The target is an excisionase-family DNA binding domain protein from Thermaceae: MTDPTLIWQVAESLGFGRRVTYTPDEVAAILRMGRRQTYEQIRSGHIRAVRNGSRWLVPVNAIAEFVGAGREAISR

The starting design is an antibody Fv: VH: EVQLQESGTELVKPGASVKISCKASGYTSTNAYMHWVKQRPEQGLEWIGYIYPGDGETKYNEKFKVKATLTADQSSSTAYMQLNSLTSEDSAVYFCKRDDPDSAFSEYWGQGTTLTVSS VL: DIELTQSPSSLSASLGGKVTITCKASQDINRFLGWYQHKPGKGPRLLIHYASNLQPGIPSRFRGSGSGRDYSFSISNLEGGDIATYYCLQYSSTDTFGGGTKLEIK

Binder residues carry the prefix H: or L: for the heavy or light chain and are numbered sequentially along each chain; unprefixed residues belong to the target. All structures and binding outcomes here are computed predictions, not assay measurements.

The site centres on a helical stretch from Arg35 to Ser44, with loop residues His46 and Ser54 and strand residues Arg51, Arg55 and Trp56. It is rich in arginine, with one acidic residue, Glu40. Initially the heavy chain meets Arg35, Arg36, Tyr39, Arg43 and the strands, while the light chain covers Arg36, Gln37, Glu40, Gln41, Ser44 and His46. Each step mutates the running best, which begins as the starting design.

The first step combines L:F32N in CDR-L1 with L:Y50Q and L:N53Q in CDR-L2, and the predicted outcome for target engagement is a large loss. L:Phe32 originally lies against Gln37, Glu40 and Gln41, while L:Tyr50 rests on Ser44 and His46 and hydrogen-bonds to the latter. L:Asn53 only grazes Ser44. The variant cannot be placed reliably, perhaps because small amides cover less of the helix than rings do.

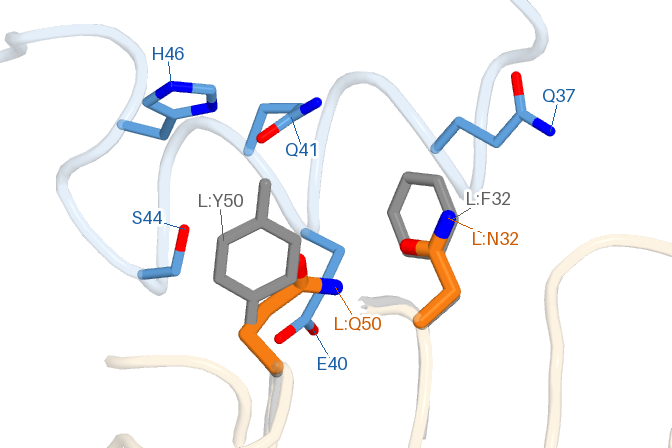
L:F32N and L:Y50Q overlaid on the earlier pose near Gln37, Glu40, Gln41, Ser44 and His46, with old side chains gray, new ones orange and target residues blue. Each close-up shows one of several predicted models, with close polar atoms joined by dashes; the text follows the consensus of the predictions, so the two can differ.

Together, H:D102K in CDR-H3, L:H49N in the framework and L:N53S render the binder far less sticky in the prediction. H:Asp102 hydrogen-bonds through its backbone to Arg51, while L:His49 and L:Asn53 brush Glu40 and Ser44, respectively. No dependable pose emerges. Lysine may be unwelcome beside the arginine-bearing strands, although its effect is not isolated.

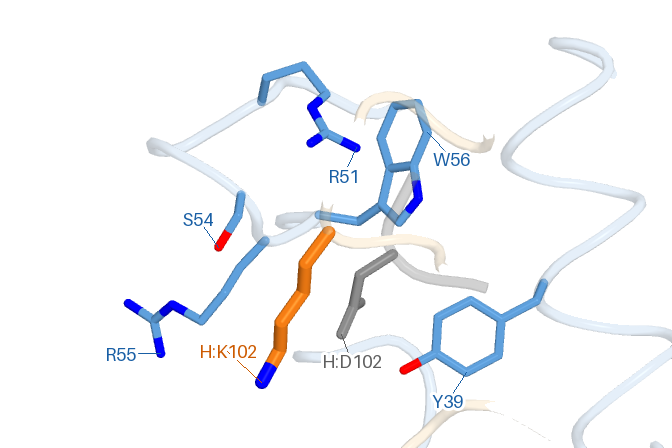
H:D102K overlaid on the earlier pose near Tyr39, Arg51, Ser54, Arg55 and Trp56.

Predicted binding by the variant with H:A104D, in CDR-H3, and L:F32G trails that of the running best by far. H:Ala104 has only slight contact with Arg51, whereas glycine removes the entire ring of L:Phe32 from the helix. Any attraction between the new aspartate and Arg51 is speculative, since the binding geometry is unresolved.

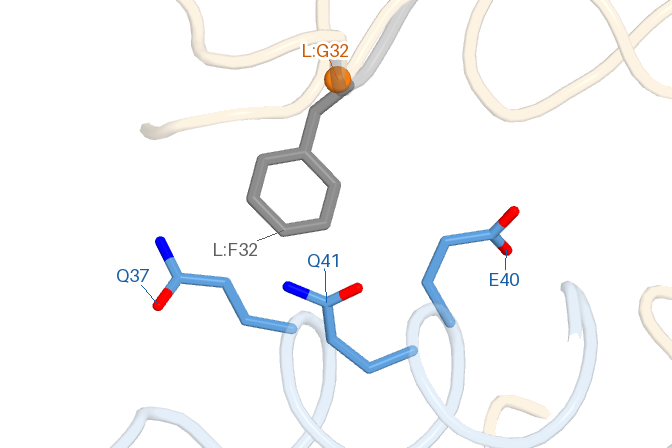
L:F32G overlaid on the earlier pose near Gln37, Glu40 and Gln41.

Swapped into the running best, L:F32G and L:Y50D severely impair modelled binding. Both rings covering the stretch from Gln37 to His46 disappear, and the aspartate may bring a negative charge near Glu40. The complex has no well-defined arrangement.

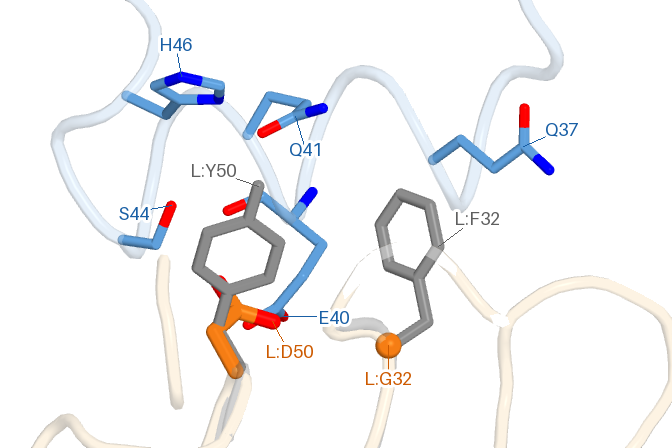
L:Y50D and L:F32G overlaid on the earlier pose near Gln37, Glu40, Gln41, Ser44 and His46.

For H:Y27W in CDR-H1, L:F32L and L:Y91E in CDR-L3, the computed outcome is a large loss. H:Tyr27 is peripheral, just reaching Ser54, but L:Phe32 and L:Tyr91 both lean on Glu40. Glutamate at L:91 would confront that residue with a like charge, a possible reason why no credible pose is found.

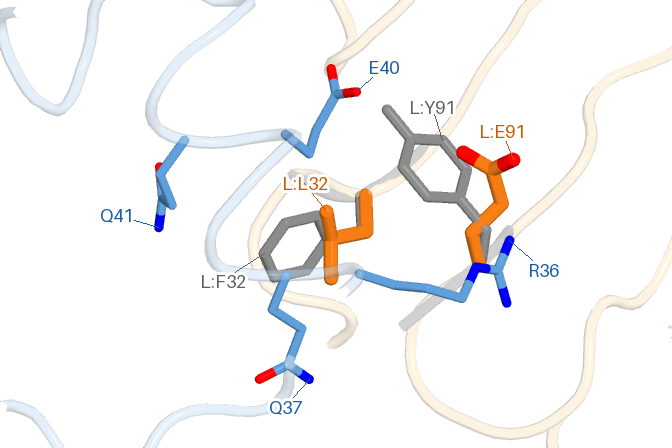
L:F32L and L:Y91E overlaid on the earlier pose near Arg36, Gln37, Glu40 and Gln41.

The pair H:D102P and L:Y91P leaves the binder much less sticky in the model. The Arg51 hydrogen bond of H:Asp102 and the Glu40 contact of L:Tyr91 give way to an uncertain placement. Proline restricts the backbone and lacks an amide hydrogen, so it could distort either CDR3 loop.

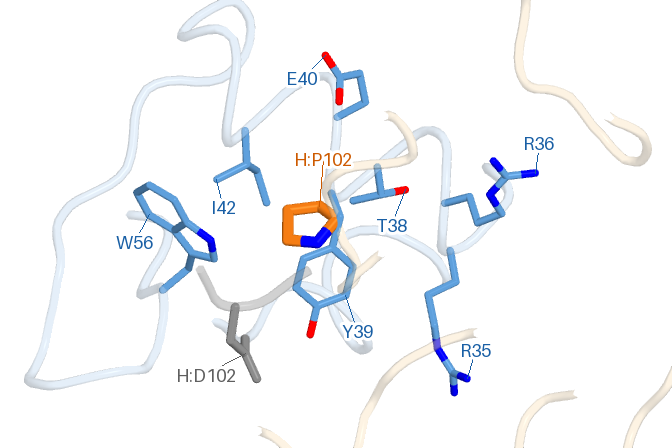
H:D102P overlaid on the earlier pose near Arg35, Arg36, Thr38, Tyr39, Glu40, Ile42 and Trp56.

With H:Y33F in CDR-H1 and H:Y52W and H:P53F in CDR-H2, predicted binding far surpasses that of the running best. H:Phe33 retains the tyrosine's contacts with Arg35 and Arg36 and adds Tyr39. H:Trp52 gives up a hydrogen bond to Arg35 but stays against it and also reaches Tyr39. Position H:53 makes no persistent target contact before or after. Elsewhere, H:His35 now meets Arg36, and L:Tyr91 gains a backbone hydrogen bond to Gln37. Aromatic faces suit both arginine and tyrosine, so fuller coverage of this patch plausibly explains the gain, though no single mutation can be credited. All three are carried forward.

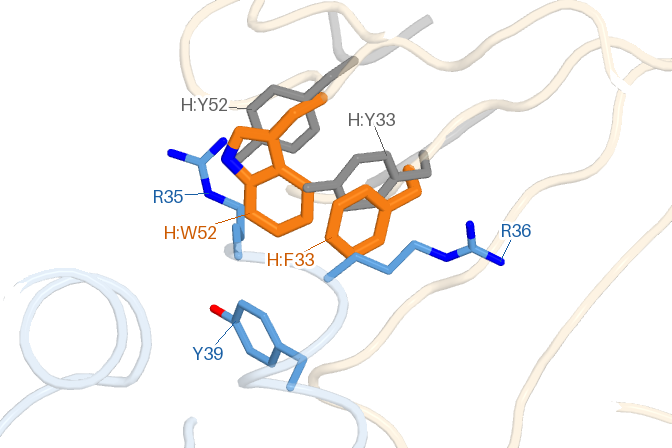
H:Y33F and H:Y52W beside Arg35, Arg36 and Tyr39.

Introduced into this new running best, H:D102K, L:F32L and L:S93N, in CDR-L3, impair predicted binding. H:Lys102 preserves the backbone bond to Arg51 and touches Ser54. L:Leu32, however, loses Gln37 and only skims Glu40 and Gln41, and L:Asn93 loses the serine's faint contact with Gln37. H:His35 leaves Arg36, L:His49 leaves Glu40, and H:Asp99 sits close to the like-charged Glu40. Leucine appears to be an incomplete substitute for the flat ring, although the other mutations may contribute.

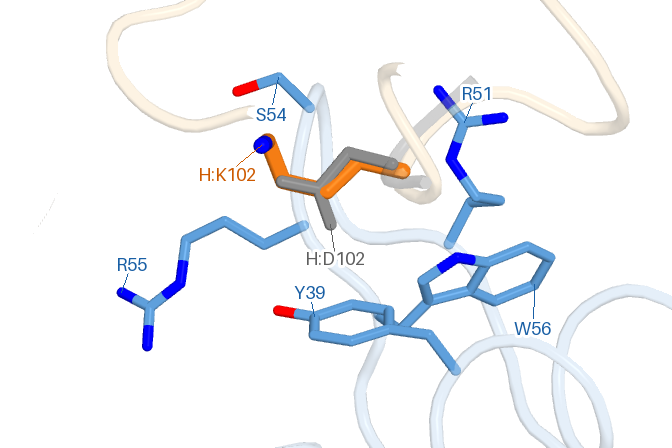
H:D102K beside Tyr39, Arg51, Ser54, Arg55 and Trp56.

The predicted result of H:P101N and H:D102E in CDR-H3, together with L:Y91G, is a large loss of engagement. H:Pro101 lies against Tyr39 and forms a backbone hydrogen bond to Trp56, next to the bond from H:Asp102 to Arg51. L:Tyr91 by now contacts Arg36, Gln37 and Glu40. The variant finds no reliable position, suggesting that retaining the charge at H:102 cannot compensate for removing both rings.

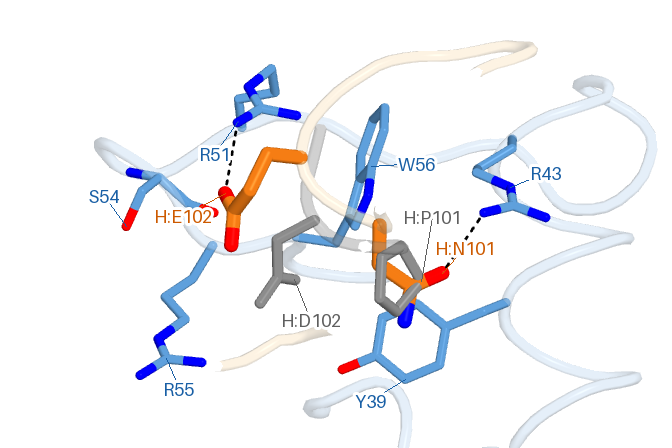
H:D102E and H:P101N with Tyr39, Arg43, Arg51, Ser54, Arg55 and Trp56.

H:F33L, H:D102F and L:S92L, in CDR-L3, make the binder far less sticky by prediction. The first removes the ring spanning Arg35, Arg36 and Tyr39, the second puts a bulky hydrophobe beside Arg51, and the third replaces a serine that scarcely reaches Gln37. With the pose undetermined, their effects cannot be separated.

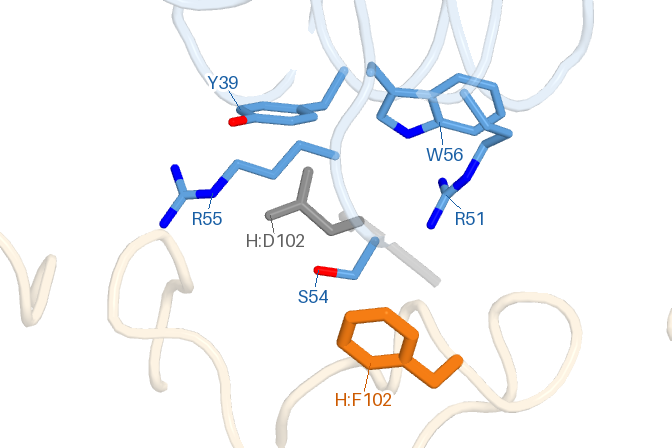
H:D102F overlaid on the earlier pose near Tyr39, Arg51, Ser54, Arg55 and Trp56.

Computed binding by the H:D102E, L:Y50K and L:Y91D variant falls far behind that of the running best. There, L:Tyr50 covers Glu40, Gln41, Ser44 and His46, hydrogen-bonding to Gln41 and His46. Lysine is unlikely to reproduce all of this, aspartate at L:91 may repel Glu40, and glutamate lengthens the side chain beside Arg51. No trustworthy complex results.

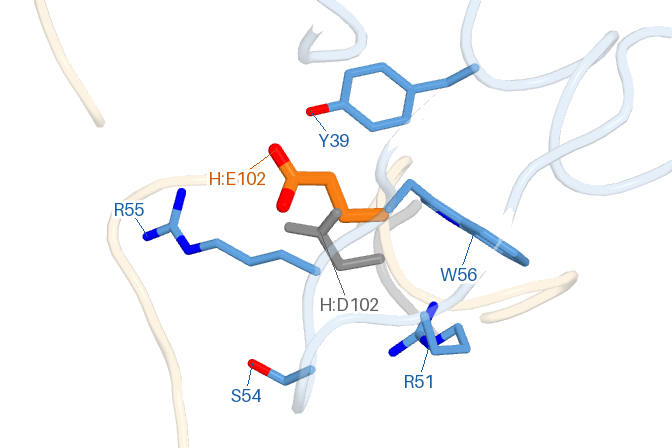
H:D102E overlaid on the earlier pose near Tyr39, Arg51, Ser54, Arg55 and Trp56.

Substituting H:Y50K in CDR-H2 and L:Y91N greatly weakens predicted binding. Both tyrosines lie against Arg36, and L:Tyr91 also meets Gln37 and Glu40. The variant has no settled pose. Lysine could repel Arg36, while another loss involving L:91, this time with a neutral amide, hints that the ring matters as well as charge.

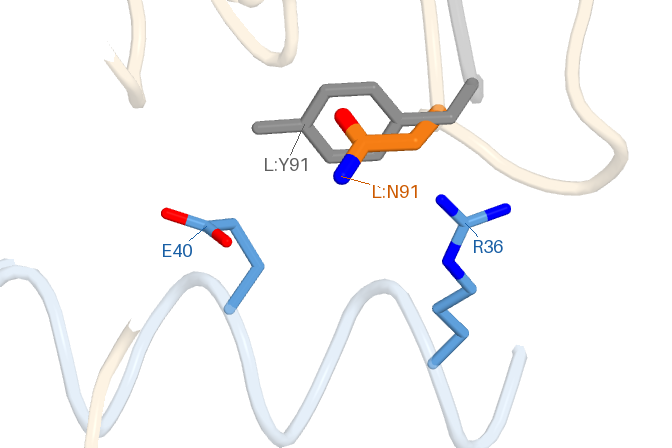
L:Y91N overlaid on the earlier pose near Arg36 and Glu40.

The modelled outcome of H:F33L with L:F32V is a loss. The binder adopts a different pose: H:Leu33 meets Arg18 and Val20 in place of Arg35, Arg36 and Tyr39, and L:Val32 meets Arg19 in place of Gln37, Glu40 and Gln41. Hydrophobicity alone thus seems insufficient to hold the original site when both phenylalanines are removed.

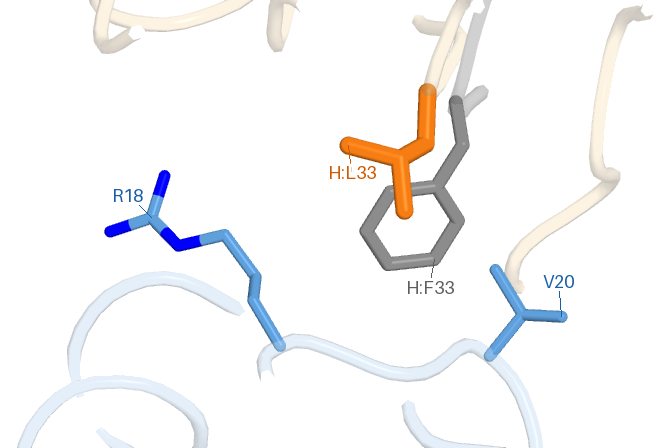
H:F33L beside Arg18 and Val20, with the old binder overlaid on the new pose.

H:P101N with L:N30H, in CDR-L1, renders the binder far less sticky in the model. L:Asn30 has no lasting target contact, whereas H:Pro101 engages Tyr39 and Trp56. No pose can be assigned with confidence. The proline is the likelier cause, since asparagine removes its nonpolar ring and may loosen the loop.

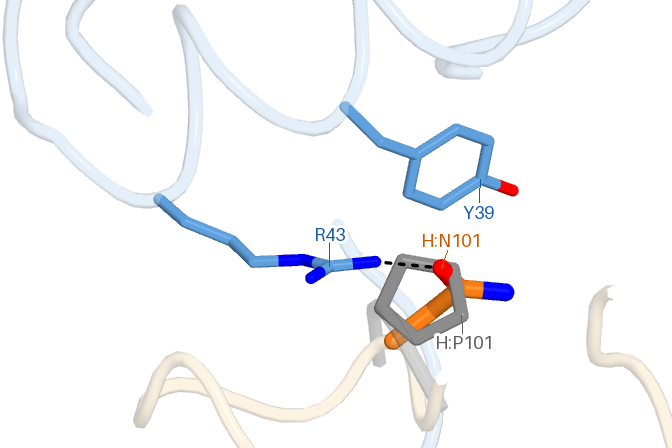
H:P101N with Tyr39 and Arg43.

Predicted binding by the variant with H:A104P and H:F105S, both in CDR-H3, surpasses that of the running best. H:Ala104 makes no consistent contact in the running best, but H:Pro104 settles against Trp56. H:Ser105 relinquishes the phenylalanine's marginal contact with Arg43, and H:Asp102 now lies against Arg55. Proline stacks well on tryptophan and may also stiffen the loop, although the serine's contribution is unknown. Both mutations are carried forward.

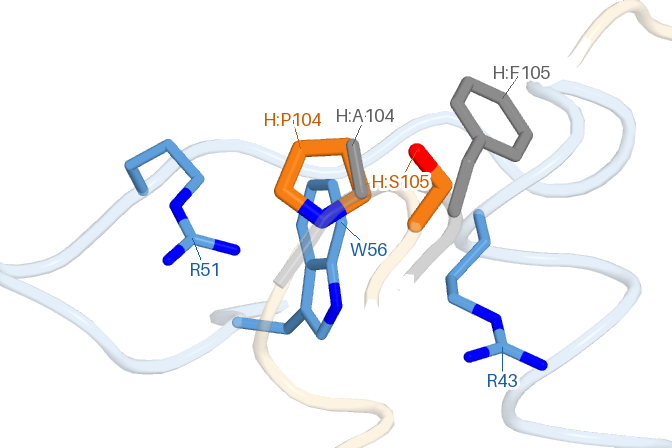
H:A104P and H:F105S beside Arg43, Arg51 and Trp56.

Swapped into that design, H:H35D at CDR-H1, L:Y50R and L:S92N leave predicted binding about the same. H:Asp35 turns the histidine's contact with Arg36 into a salt bridge, and L:Asn92 forms a backbone hydrogen bond to Gln37, which the serine only brushed. L:Arg50 keeps the Gln41 hydrogen bond and the Ser44 contact but loses Glu40 and His46, while H:Tyr50 parts from Arg36. Gains and losses may cancel, and the running best is unchanged.

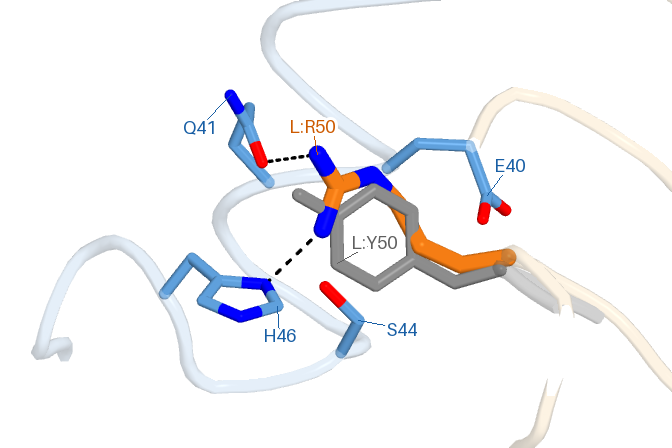
L:Y50R beside Glu40, Gln41, Ser44 and His46.

The best design overall carries H:Y33F, H:Y52W, H:P53F, H:A104P and H:F105S. It is predicted to bind far better than the start, with moderate confidence in its interface. Its sequence is: VH: EVQLQESGTELVKPGASVKISCKASGYTSTNAFMHWVKQRPEQGLEWIGYIWFGDGETKYNEKFKVKATLTADQSSSTAYMQLNSLTSEDSAVYFCKRDDPDSPSSEYWGQGTTLTVSS VL: DIELTQSPSSLSASLGGKVTITCKASQDINRFLGWYQHKPGKGPRLLIHYASNLQPGIPSRFRGSGSGRDYSFSISNLEGGDIATYYCLQYSSTDTFGGGTKLEIK

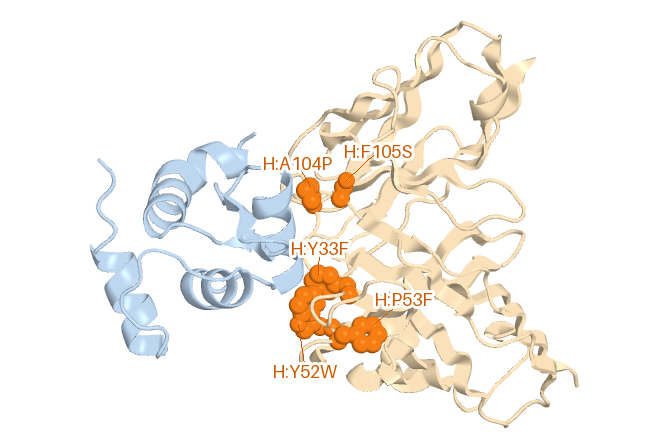
The final complex, with the target pale blue, the binder pale orange and side chains that differ from the start shown as orange spheres.

The predictions favor aromatic coverage of the target's helix: H:Phe33 and H:Trp52 over Arg35 and Tyr39, H:Tyr50 against Arg36, and L:Phe32, L:Tyr50 and L:Tyr91 around Glu40. In CDR-H3 they favor prolines at H:101 and H:104, against Tyr39 and Trp56, with H:Asp102 between them making backbone hydrogen bonds to Arg51 and Trp56. Acidic side chains complement the arginines in the final model, where H:Asp55 and H:Glu57 pair with Arg35, L:Asp95 with Arg36, H:Asp99 with Arg43 and H:Asp102 with Arg55. H:Lys97 remains a like charge near Arg36.

The predictions disfavor smaller or aliphatic replacements for H:Phe33, L:Phe32 and L:Tyr91, the replacement of H:Pro101 or H:Asp102, and new acids near Glu40. L:Tyr50 may be less strictly required, since arginine is tolerated there in one combination. Because every step changes several residues, these preferences are inferences from combinations, and none is established for a position alone.